The target was the J domain of the chaperone DnaJ from Zymomonas mobilis subsp. mobilis: DYYSLLEVERTADDKTIKTSYRRLAMRYHPDRNPGDSDAEERFKAISEAYDCLKDPQKRAAYDRYG

The starting binder was an antibody Fv: VH: EVQLVQSGGGLVKPGGSLRLSCAASGITYNIPRDSWVRQAPGKGLEWVSVITSLGTINYADSVKGRFTISRDNSKNTLYLQMNSLRAEDTAVYYCARRVLSVSSPDVSYYWGQGTLVTVSS VL: DIQMTQSPSSLSASVGDRVTITCRASQSIGKNLNWYQQKPGKAPKLLIYAANKLESGVPSRFSGSGSETEFTLTISSLHPDDFATYYCQQYPLGSPGTFGQGTKVEIK

Predicted starting complex, target first:
């Protein structure tokens, strides 16, 4: 679930989601983890979660349909 | 704590079909990558197929067009639909789940117990 | 396709021996390489991931080294429990990977 992947509560506001995303993205960024396949997978997963949760319409759809 | 329990193997005639199941127990909120790996009698391990957490799917050339991997997240179950089976598909089939989390750099691997598929007249 | 070649195909060794198994990739794979142990009738067990990182619960007598195209699994002092077949597996970024053909370690 996207909320647990970003280490935030389901009720988190946009600022909290963005702050957590930035921390995780920095940790697993390709520049900090060159050639690391597992870090790349982590980075892609948190990026997908944030792309969904940062958009109010996508977030509302996700909360409704999963 | 995660366990993978396989079912659906057996004996089937050439040209036939079979569906393998791999049910995962234990809750994971992490980043799974699920695979099927097979081992013919007396032979080494051969990767068959993968499905990533984002749904990207790949197949070994030897099974492309005949096998279909899928995952039902609501049942936490991985499937392999095998069509147009051949004698050379006879093997023990393993499911495997590699799990990553964002909170730890550790990697966890889980394997099913194996399911024998025999393709013979 | 990236092909993985293990050597030797088999070896005989005594308890206490140092065992070295090598794995060569047909093209560079960075450090994206796993080592597995498999005993008859059992599923494979991960020993080493990312070329040199020991999986939790695996004895420290196992170690991995190498990068790019040449990789080594070393058992510093062979135990009775270590008689098994060992496989390397490459996993390039975002793709499924292939296995080496295996190395059977037998009691001498």
């Amino acid at each position: 679930d996207y909320y647990s992947l970003l280490e935030v509560e389901r009720t988190a506001d946009d600022k909290t989601i963005k702050t957590s995303y930035r921390r995780l993205a920095m940790r697993y960024h390709p520049d900090r983890n060159p050639g690391d396949s597992d870090a790349e997978e982590r980075f892609k997963a948190i990026s997908e979660a944030y792309d969904c949760l940062k958009d109010p319409q996508k977030r509302a759809a996700y909360d409704r349909y999963g | 704590e995660v366990q993978l329990v396989q079912s659906g193997g057996g004996l089937v005639k050439p040209g036939g079909s079979l569906r393998l199941s791999c049910a995962a127990s234990g809750i994971t909120y992490n980043i799974p990558r699920d695979s099927w790996v097979r081992q013919a009698p007396g032979k080494g391990l051969e990767w068959v197929s993968v499905i990533t957490s984002l749904g990207t799917i790949n197949y070994a050339d030897s099974v492309k067009g005949r096998f279909t991997i899928s995952r039902d997240n609501s049942k936490n179950t991985l499937y392999l639909q095998m069509n147009s089976l051949r004698a050379e598909d006879t093997a023990v089939y393993y499911c495997a789940r590699r799990v990553l989390s964002v909170s730890s750099p550790d990697v966890s691997y889980y394997w099913g117990q194996g399911t024998l598929v025999t393709v013979s007249s | 396709d990236i092909q993985m070649t293990q050597s030797p195909s088999s070896l005989s060794a005594s308890v206490g021996d140092r065992v070295t198994i090598t794995c060569r990739a047909s093209q560079s794979i960075g450090k994206n390489l796993n080592w597995y142990q498999q005993k008859p009738g059992k599923a494979p067990k991960l020993l080493i991931y990312a070329a040199n990182k020991l999986e939790s619960g695996v004895p420290s007598r196992f170690s991995g080294s190498g990068s790019e195209t040449e990789f080594t699994l070393t058992i510093s002092s062979l135990h009775p429990d270590d008689f098994a077949t060992y496989y390397c597996q490459q996993y390039p970024l975002g793709s499924p990977g292939t296995f080496g053909q295996g190395t059977k370690v037998e009691i001498k």

The site was mostly helical, running along the target's Ser37 to Glu48 and taking in neighbors such as Leu5, Arg27 and Tyr28. At the start, heavy Arg33 and Arg98 formed salt bridges to its acidic patch, Asp38 and Glu41. The backbone of CDR-H3 hydrogen-bonded to target Arg42, while the light chain gathered around target Ser37. Numbering is sequential along each chain, and residues not labeled heavy or light belong to the target. Every structure and outcome here is a prediction, with no measurement behind it.

In the first step, heavy I31V/N58Y/R98Y/D106S was predicted to weaken binding greatly. The variant had no reliable pose. Tyrosine could not replace heavy Arg98's salt bridges to Asp38 and Glu41, a plausible cause, though the shortening of heavy Ile31 against Leu5, Arg42 and Ala45 may also have mattered. The starting design remained the incumbent, the best so far.

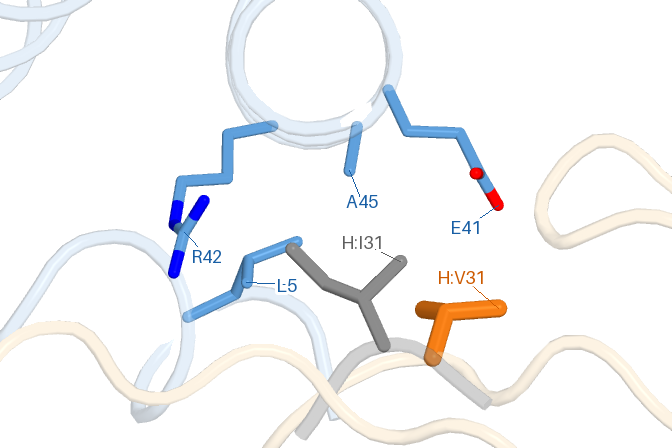
Heavy I31V, laid onto the earlier pose near target Leu5, Glu41, Arg42 and Ala45, with the old side chain gray, the new one orange and target residues blue. These views use one predicted model apiece and draw its polar contacts as dashes; only those that persist from model to model count as bonds in the text.

In the computational screen, heavy P105D with light G30Y strengthened binding. Heavy Pro105 had offered only a backbone hydrogen bond to Arg42, whereas aspartate formed a salt bridge with Arg27. Light Tyr30 rested on Gly35 and Asp36, where glycine had made no lasting contact. Light Tyr91 also gained a hydrogen bond to Asp38, while heavy Val102 lost its backbone bond to Arg27. Either substitution could have supplied the gain, and both entered the incumbent.

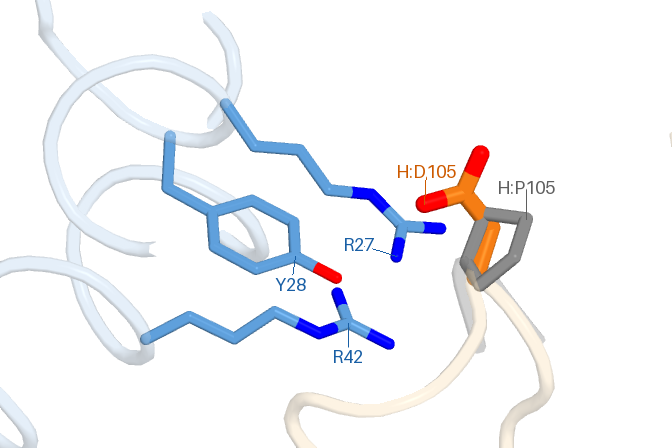
Heavy P105D with target Arg27, Tyr28 and Arg42.

Predicted affinity after heavy Y29W/L54I/R98D with light Y30L was much reduced. No dependable pose emerged, and the set was dropped. Aspartate at heavy 98 would face Asp38 and Glu41 with their own charge, so repulsion seemed likely. The other substitutions altered side chains that had touched Ser4 (heavy 29), Lys44 and Glu48 (heavy 54), and Gly35 and Asp36 (light 30).

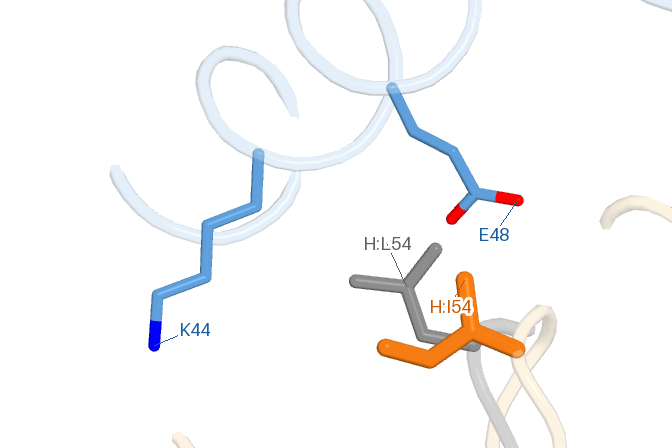
Heavy L54I, laid onto the earlier pose beside target Lys44 and Glu48.

Next came light Y30S/P92K, which improved modeled affinity and became the incumbent. Light Ser30 kept Gly35 but gave up Asp36, and light Lys92 only grazed Ser37, as proline had. Light Asn32 gained a hydrogen bond to Ser37 and light Leu93 moved against that residue, losing Lys44. Light Tyr91 lost its hydrogen bonds to Ser37 and Asp38. This mixed exchange did not clearly explain the gain.

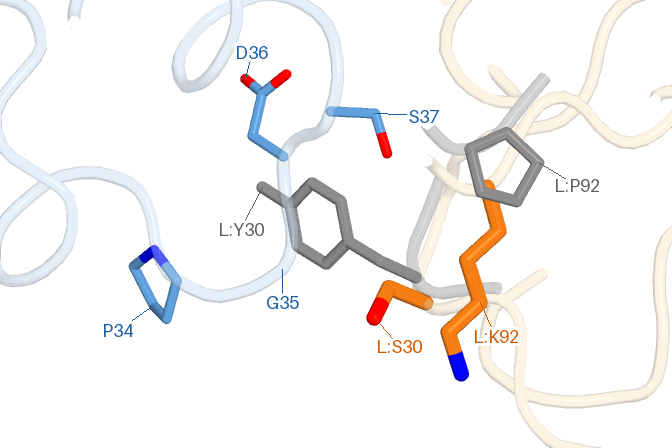
Light Y30S/P92K with target Pro34, Gly35, Asp36 and Ser37.

For heavy S53H/S108R with light L93I/P96A, the computed binding outlook was positive, and all four joined the incumbent. In CDR-H2, heavy His53 reached Ala45, which serine had not steadily done; a small exposed methyl group leaves room for a ring. Light Ile93 preserved leucine's contacts with Ser37 and Glu40, and neither heavy 108 nor light 96 engaged the target before or after. Histidine gave the visible change, but was not tested alone.

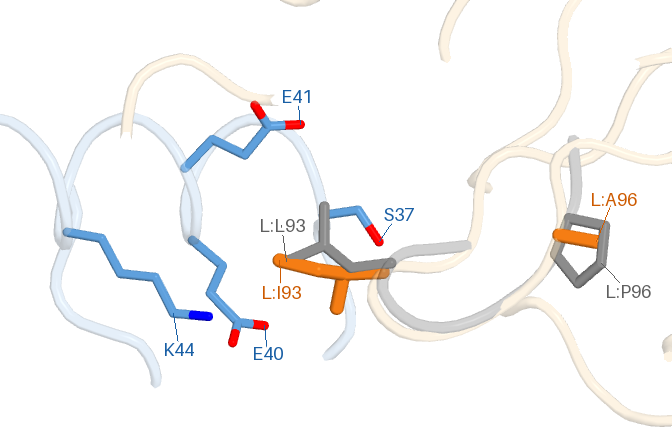
Light L93I/P96A with target Ser37, Glu40, Glu41 and Lys44.

Heavy L54P/L100Y/S104P/D105L was predicted to weaken binding severely. It yielded no trustworthy pose and was discarded. Leucine at heavy 105 removed the charge paired with Arg27, and tyrosine added bulk where heavy Leu100 had fitted against Asp38 and Arg42. The prolines may have distorted their loops, including heavy 104, whose backbone had bonded to Arg42.

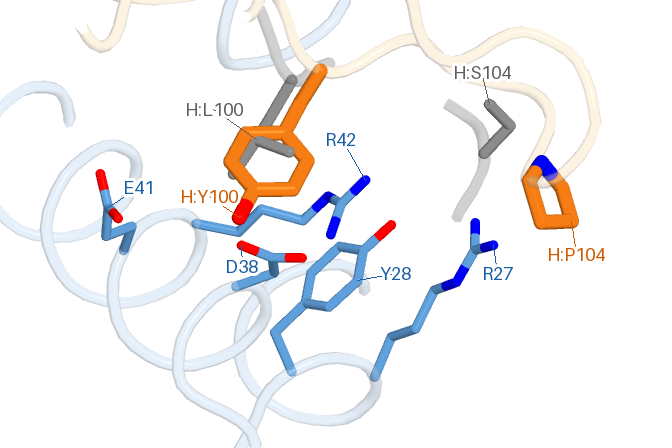
Heavy L100Y/S104P, laid onto the earlier pose near target Arg27, Tyr28, Asp38, Glu41 and Arg42.

The screen predicted weaker binding for heavy D105W/D106S with light Y91R/I93L. Heavy Trp105 spread over Arg27, Tyr28 and Asn33 but forfeited the salt bridge. Light Arg91 merely brushed Ser37, where tyrosine had lain against both Ser37 and Asp38. Heavy Ser106 kept the backbone bond to Arg42, light Leu93 added Glu41, and heavy Tyr29 left Ser4. The extra packing apparently did not cover the losses, and the incumbent stayed.

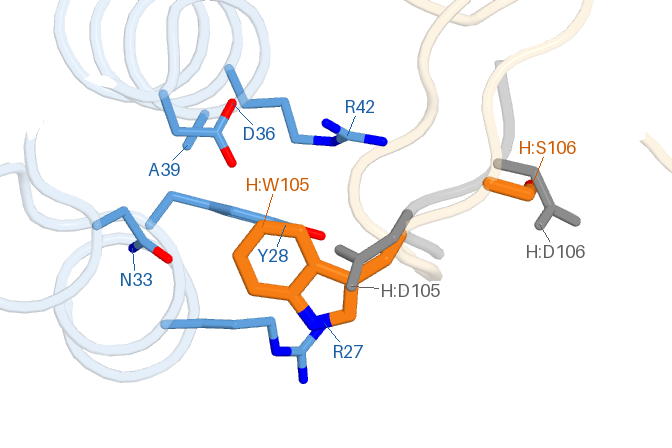
Heavy D105W/D106S with target Arg27, Tyr28, Asn33, Asp36, Ala39 and Arg42.

Modeled affinity after heavy R33L with light S30Y was reduced, so neither was kept. Heavy Leu33 still touched Glu41 but could not pair with its charge, and heavy Arg98 lost its bridge to that glutamate too. Light Tyr30 regained Asp36. Leaving a carboxylate beside a hydrocarbon, without either arginine partner, was the likelier cost.

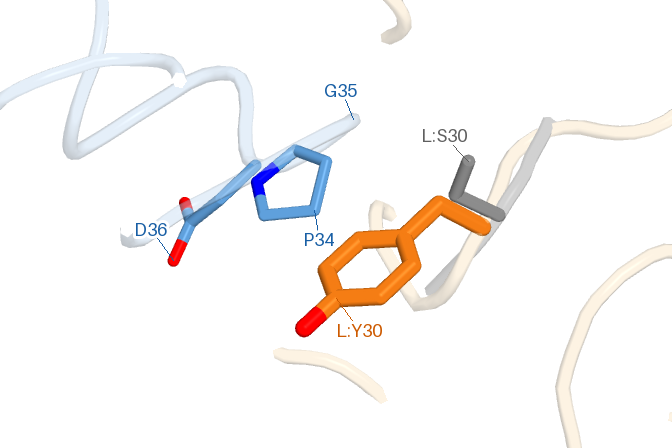
Light S30Y with target Pro34, Gly35 and Asp36.

Heavy Y29W/D106G with light N32R/Y91F sharply lowered predicted affinity and was rejected. Light Asn32 had hydrogen-bonded to Ser37 and to the backbone of Gly35 and Ser37, whereas arginine only leaned on Ser37. Light Phe91 made scant contact, and light Ile93 lost its backbone bond to Ser37. Heavy Trp29 left Ser4, though heavy Gly106 kept its bond to Arg42. The damage clustered around Ser37, suggesting a need for precisely placed polar groups there.

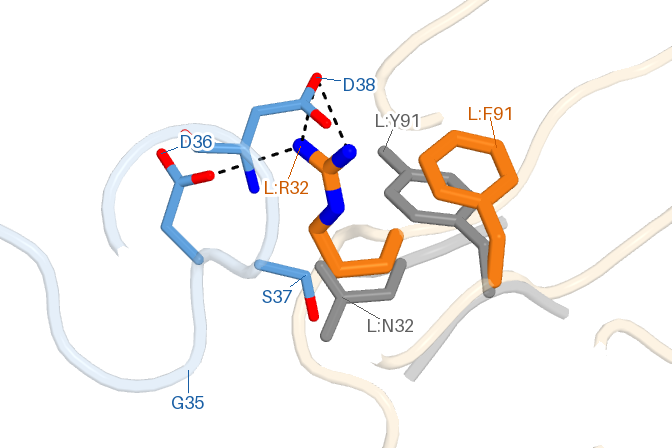
Light N32R/Y91F with target Gly35, Asp36, Ser37 and Asp38.

The computed outlook for heavy R98K with light S30Y was roughly neutral, and the incumbent held. Heavy Lys98 retained the salt bridge to Asp38 but not to Glu41, while light Tyr30 again added Asp36. Unless the two changes offset each other, a positive charge reaching Asp38 seemed enough at heavy 98.

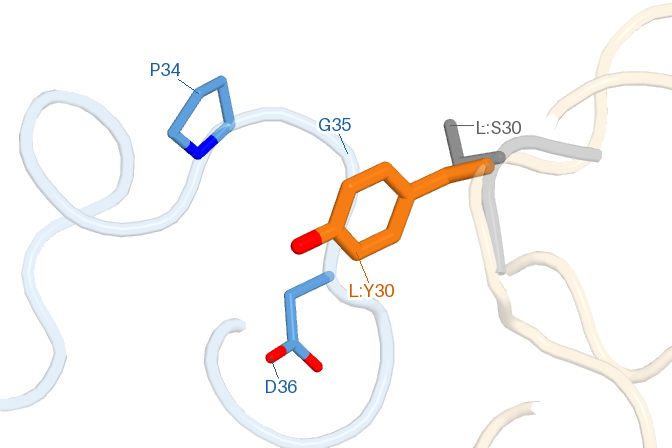
Light S30Y beside target Pro34, Gly35 and Asp36.

Heavy Y29F/H53S/D106S with light I93L was predicted to weaken binding and was set aside. Heavy Ser53 traded the Ala45 contact for a hydrogen bond to Glu41. Heavy Ile31 also came against Glu41, but heavy Arg33 lost its salt bridge there, perhaps a poor exchange. Heavy Phe29 lost Ser4, while the contacts at heavy 106 and light 93 were unchanged.

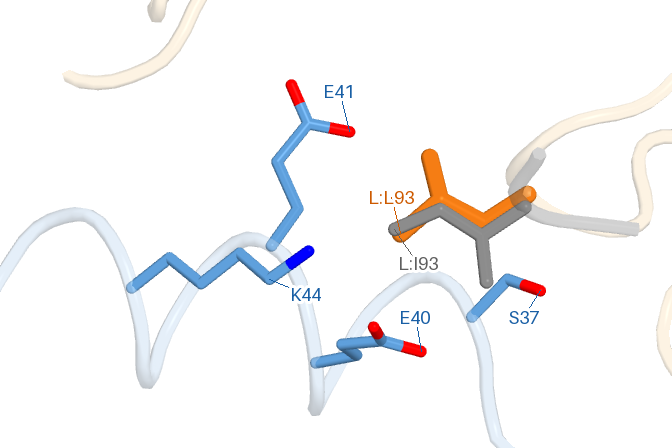
Light I93L with target Ser37, Glu40, Glu41 and Lys44.

In the screen, heavy I31V/S101R/V102I with light Y91S was also predicted to bind less well, leaving the incumbent in place. Heavy Val31 lost Leu5 and Arg42, touching Glu41 and Ala45 instead. Heavy Ile102 exchanged Glu7 for Arg42 and Ile46, and heavy Arg101 simply kept serine's backbone bond to Arg42. Light Ser91 lost most of tyrosine's contact. With smaller shifts elsewhere, blame was uncertain, but the shortened side chains at heavy 31 and light 91 were reasonable suspects.

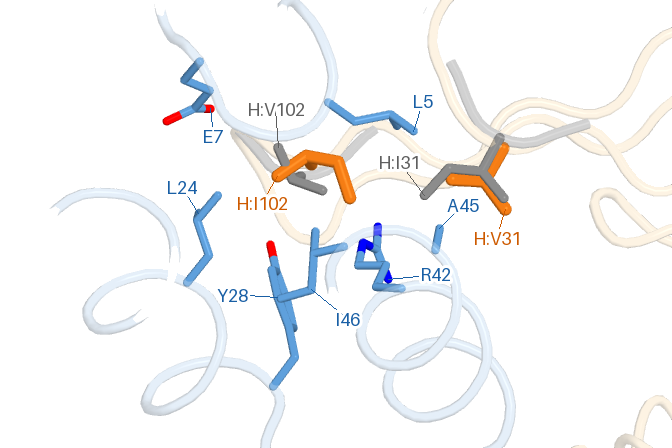
Heavy I31V/V102I with target Leu5, Glu7, Leu24, Tyr28, Arg42, Ala45 and Ile46.

Predicted affinity after heavy I31P/R33E/R98H/D105P fell steeply. The variant found no convincing pose and was dropped. Glutamate at heavy 33 would be expected to repel Glu41, histidine at heavy 98 would be mostly uncharged, and proline at heavy 105 could not pair with Arg27. Together they removed the side chains behind the incumbent's salt bridges.

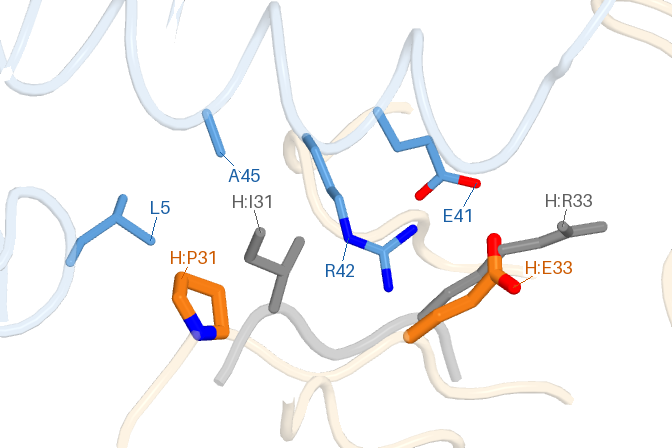
Heavy I31P/R33E, laid onto the earlier pose near target Leu5, Glu41, Arg42 and Ala45.

Heavy Y29F with light S30Y left modeled affinity about as it was, and the incumbent stood. Heavy Phe29 lost Ser4, light Tyr30 added Asp36, and heavy Asp105 lost its backbone bond to Arg42. The Ser4 and Asp36 contacts thus looked peripheral, although compensation remained possible.

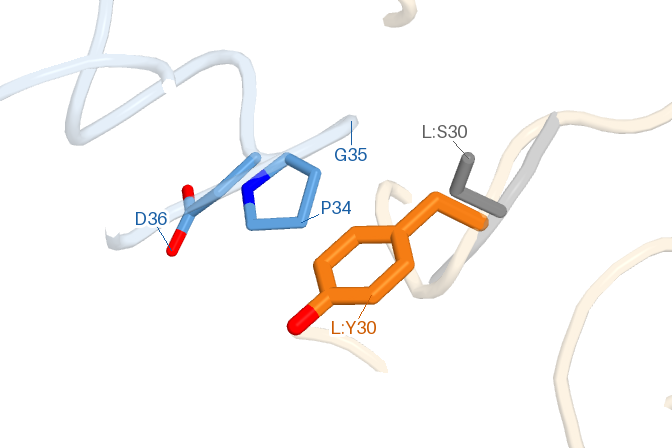
Light S30Y next to target Pro34, Gly35 and Asp36.

For heavy H53Q/R98N with light S30G/N32R, the computed outlook was strongly negative. No credible pose formed, and the set was discarded. Asparagine at heavy 98 left Asp38 without its charged partner, while arginine replaced the light Asn32 that had bonded to Gly35 and Ser37. Either could have undermined the interface.

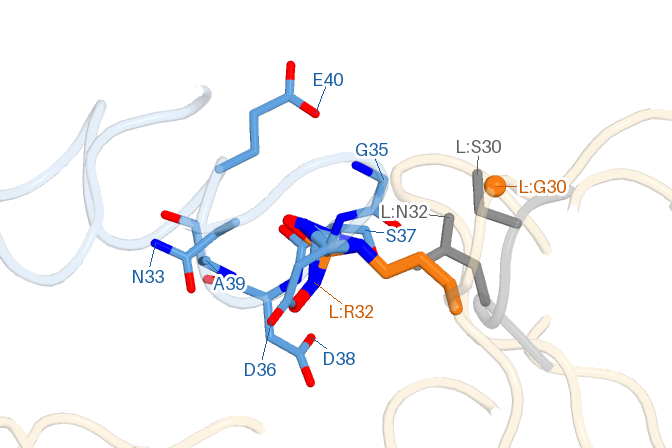
Light S30G/N32R with target Asn33, Gly35, Asp36, Ser37, Asp38, Ala39 and Glu40.

The best design was therefore the incumbent from step five, carrying heavy S53H/P105D/S108R and light G30S/P92K/L93I/P96A. It was predicted to bind far better than the start, with moderate confidence in the modeled interface.

Its sequence was: VH: EVQLVQSGGGLVKPGGSLRLSCAASGITYNIPRDSWVRQAPGKGLEWVSVITHLGTINYADSVKGRFTISRDNSKNTLYLQMNSLRAEDTAVYYCARRVLSVSSDDVRYYWGQGTLVTVSS VL: DIQMTQSPSSLSASVGDRVTITCRASQSISKNLNWYQQKPGKAPKLLIYAANKLESGVPSRFSGSGSETEFTLTISSLHPDDFATYYCQQYKIGSAGTFGQGTKVEIK

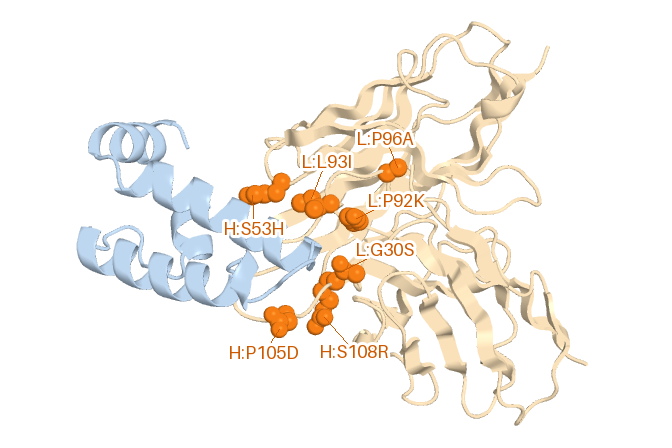
The final complex, with the target pale blue, the binder pale orange and side chains that differ from the start as orange spheres.

For this target, the predictions favored matched charges: arginine at heavy 33 facing Glu41, arginine or possibly lysine at heavy 98 facing Asp38, and aspartate at heavy 105 facing Arg27. Every variant without a basic residue at heavy 98 lost its pose, though each carried other substitutions. Around Arg42, the favored designs kept the CDR-H3 backbone bonds and heavy Asp106, whose replacement always accompanied a decline that its own contacts did not explain. They placed heavy Ile31 and Val102 against Leu5 and its neighbors, heavy Leu100 against Asp38 and Arg42, heavy Leu54 against Lys44 and Glu48, and heavy His53 over Ala45. Around Ser37, they used light Asn32 for hydrogen bonds, and light Tyr91 and an aliphatic residue at light 93 for packing, while light 30 tolerated serine or tyrosine. The predictions argued against acids facing the acidic patch, trading salt bridges for bulk, new prolines in the heavy contact loops, and disturbing the light chain's hold on Ser37.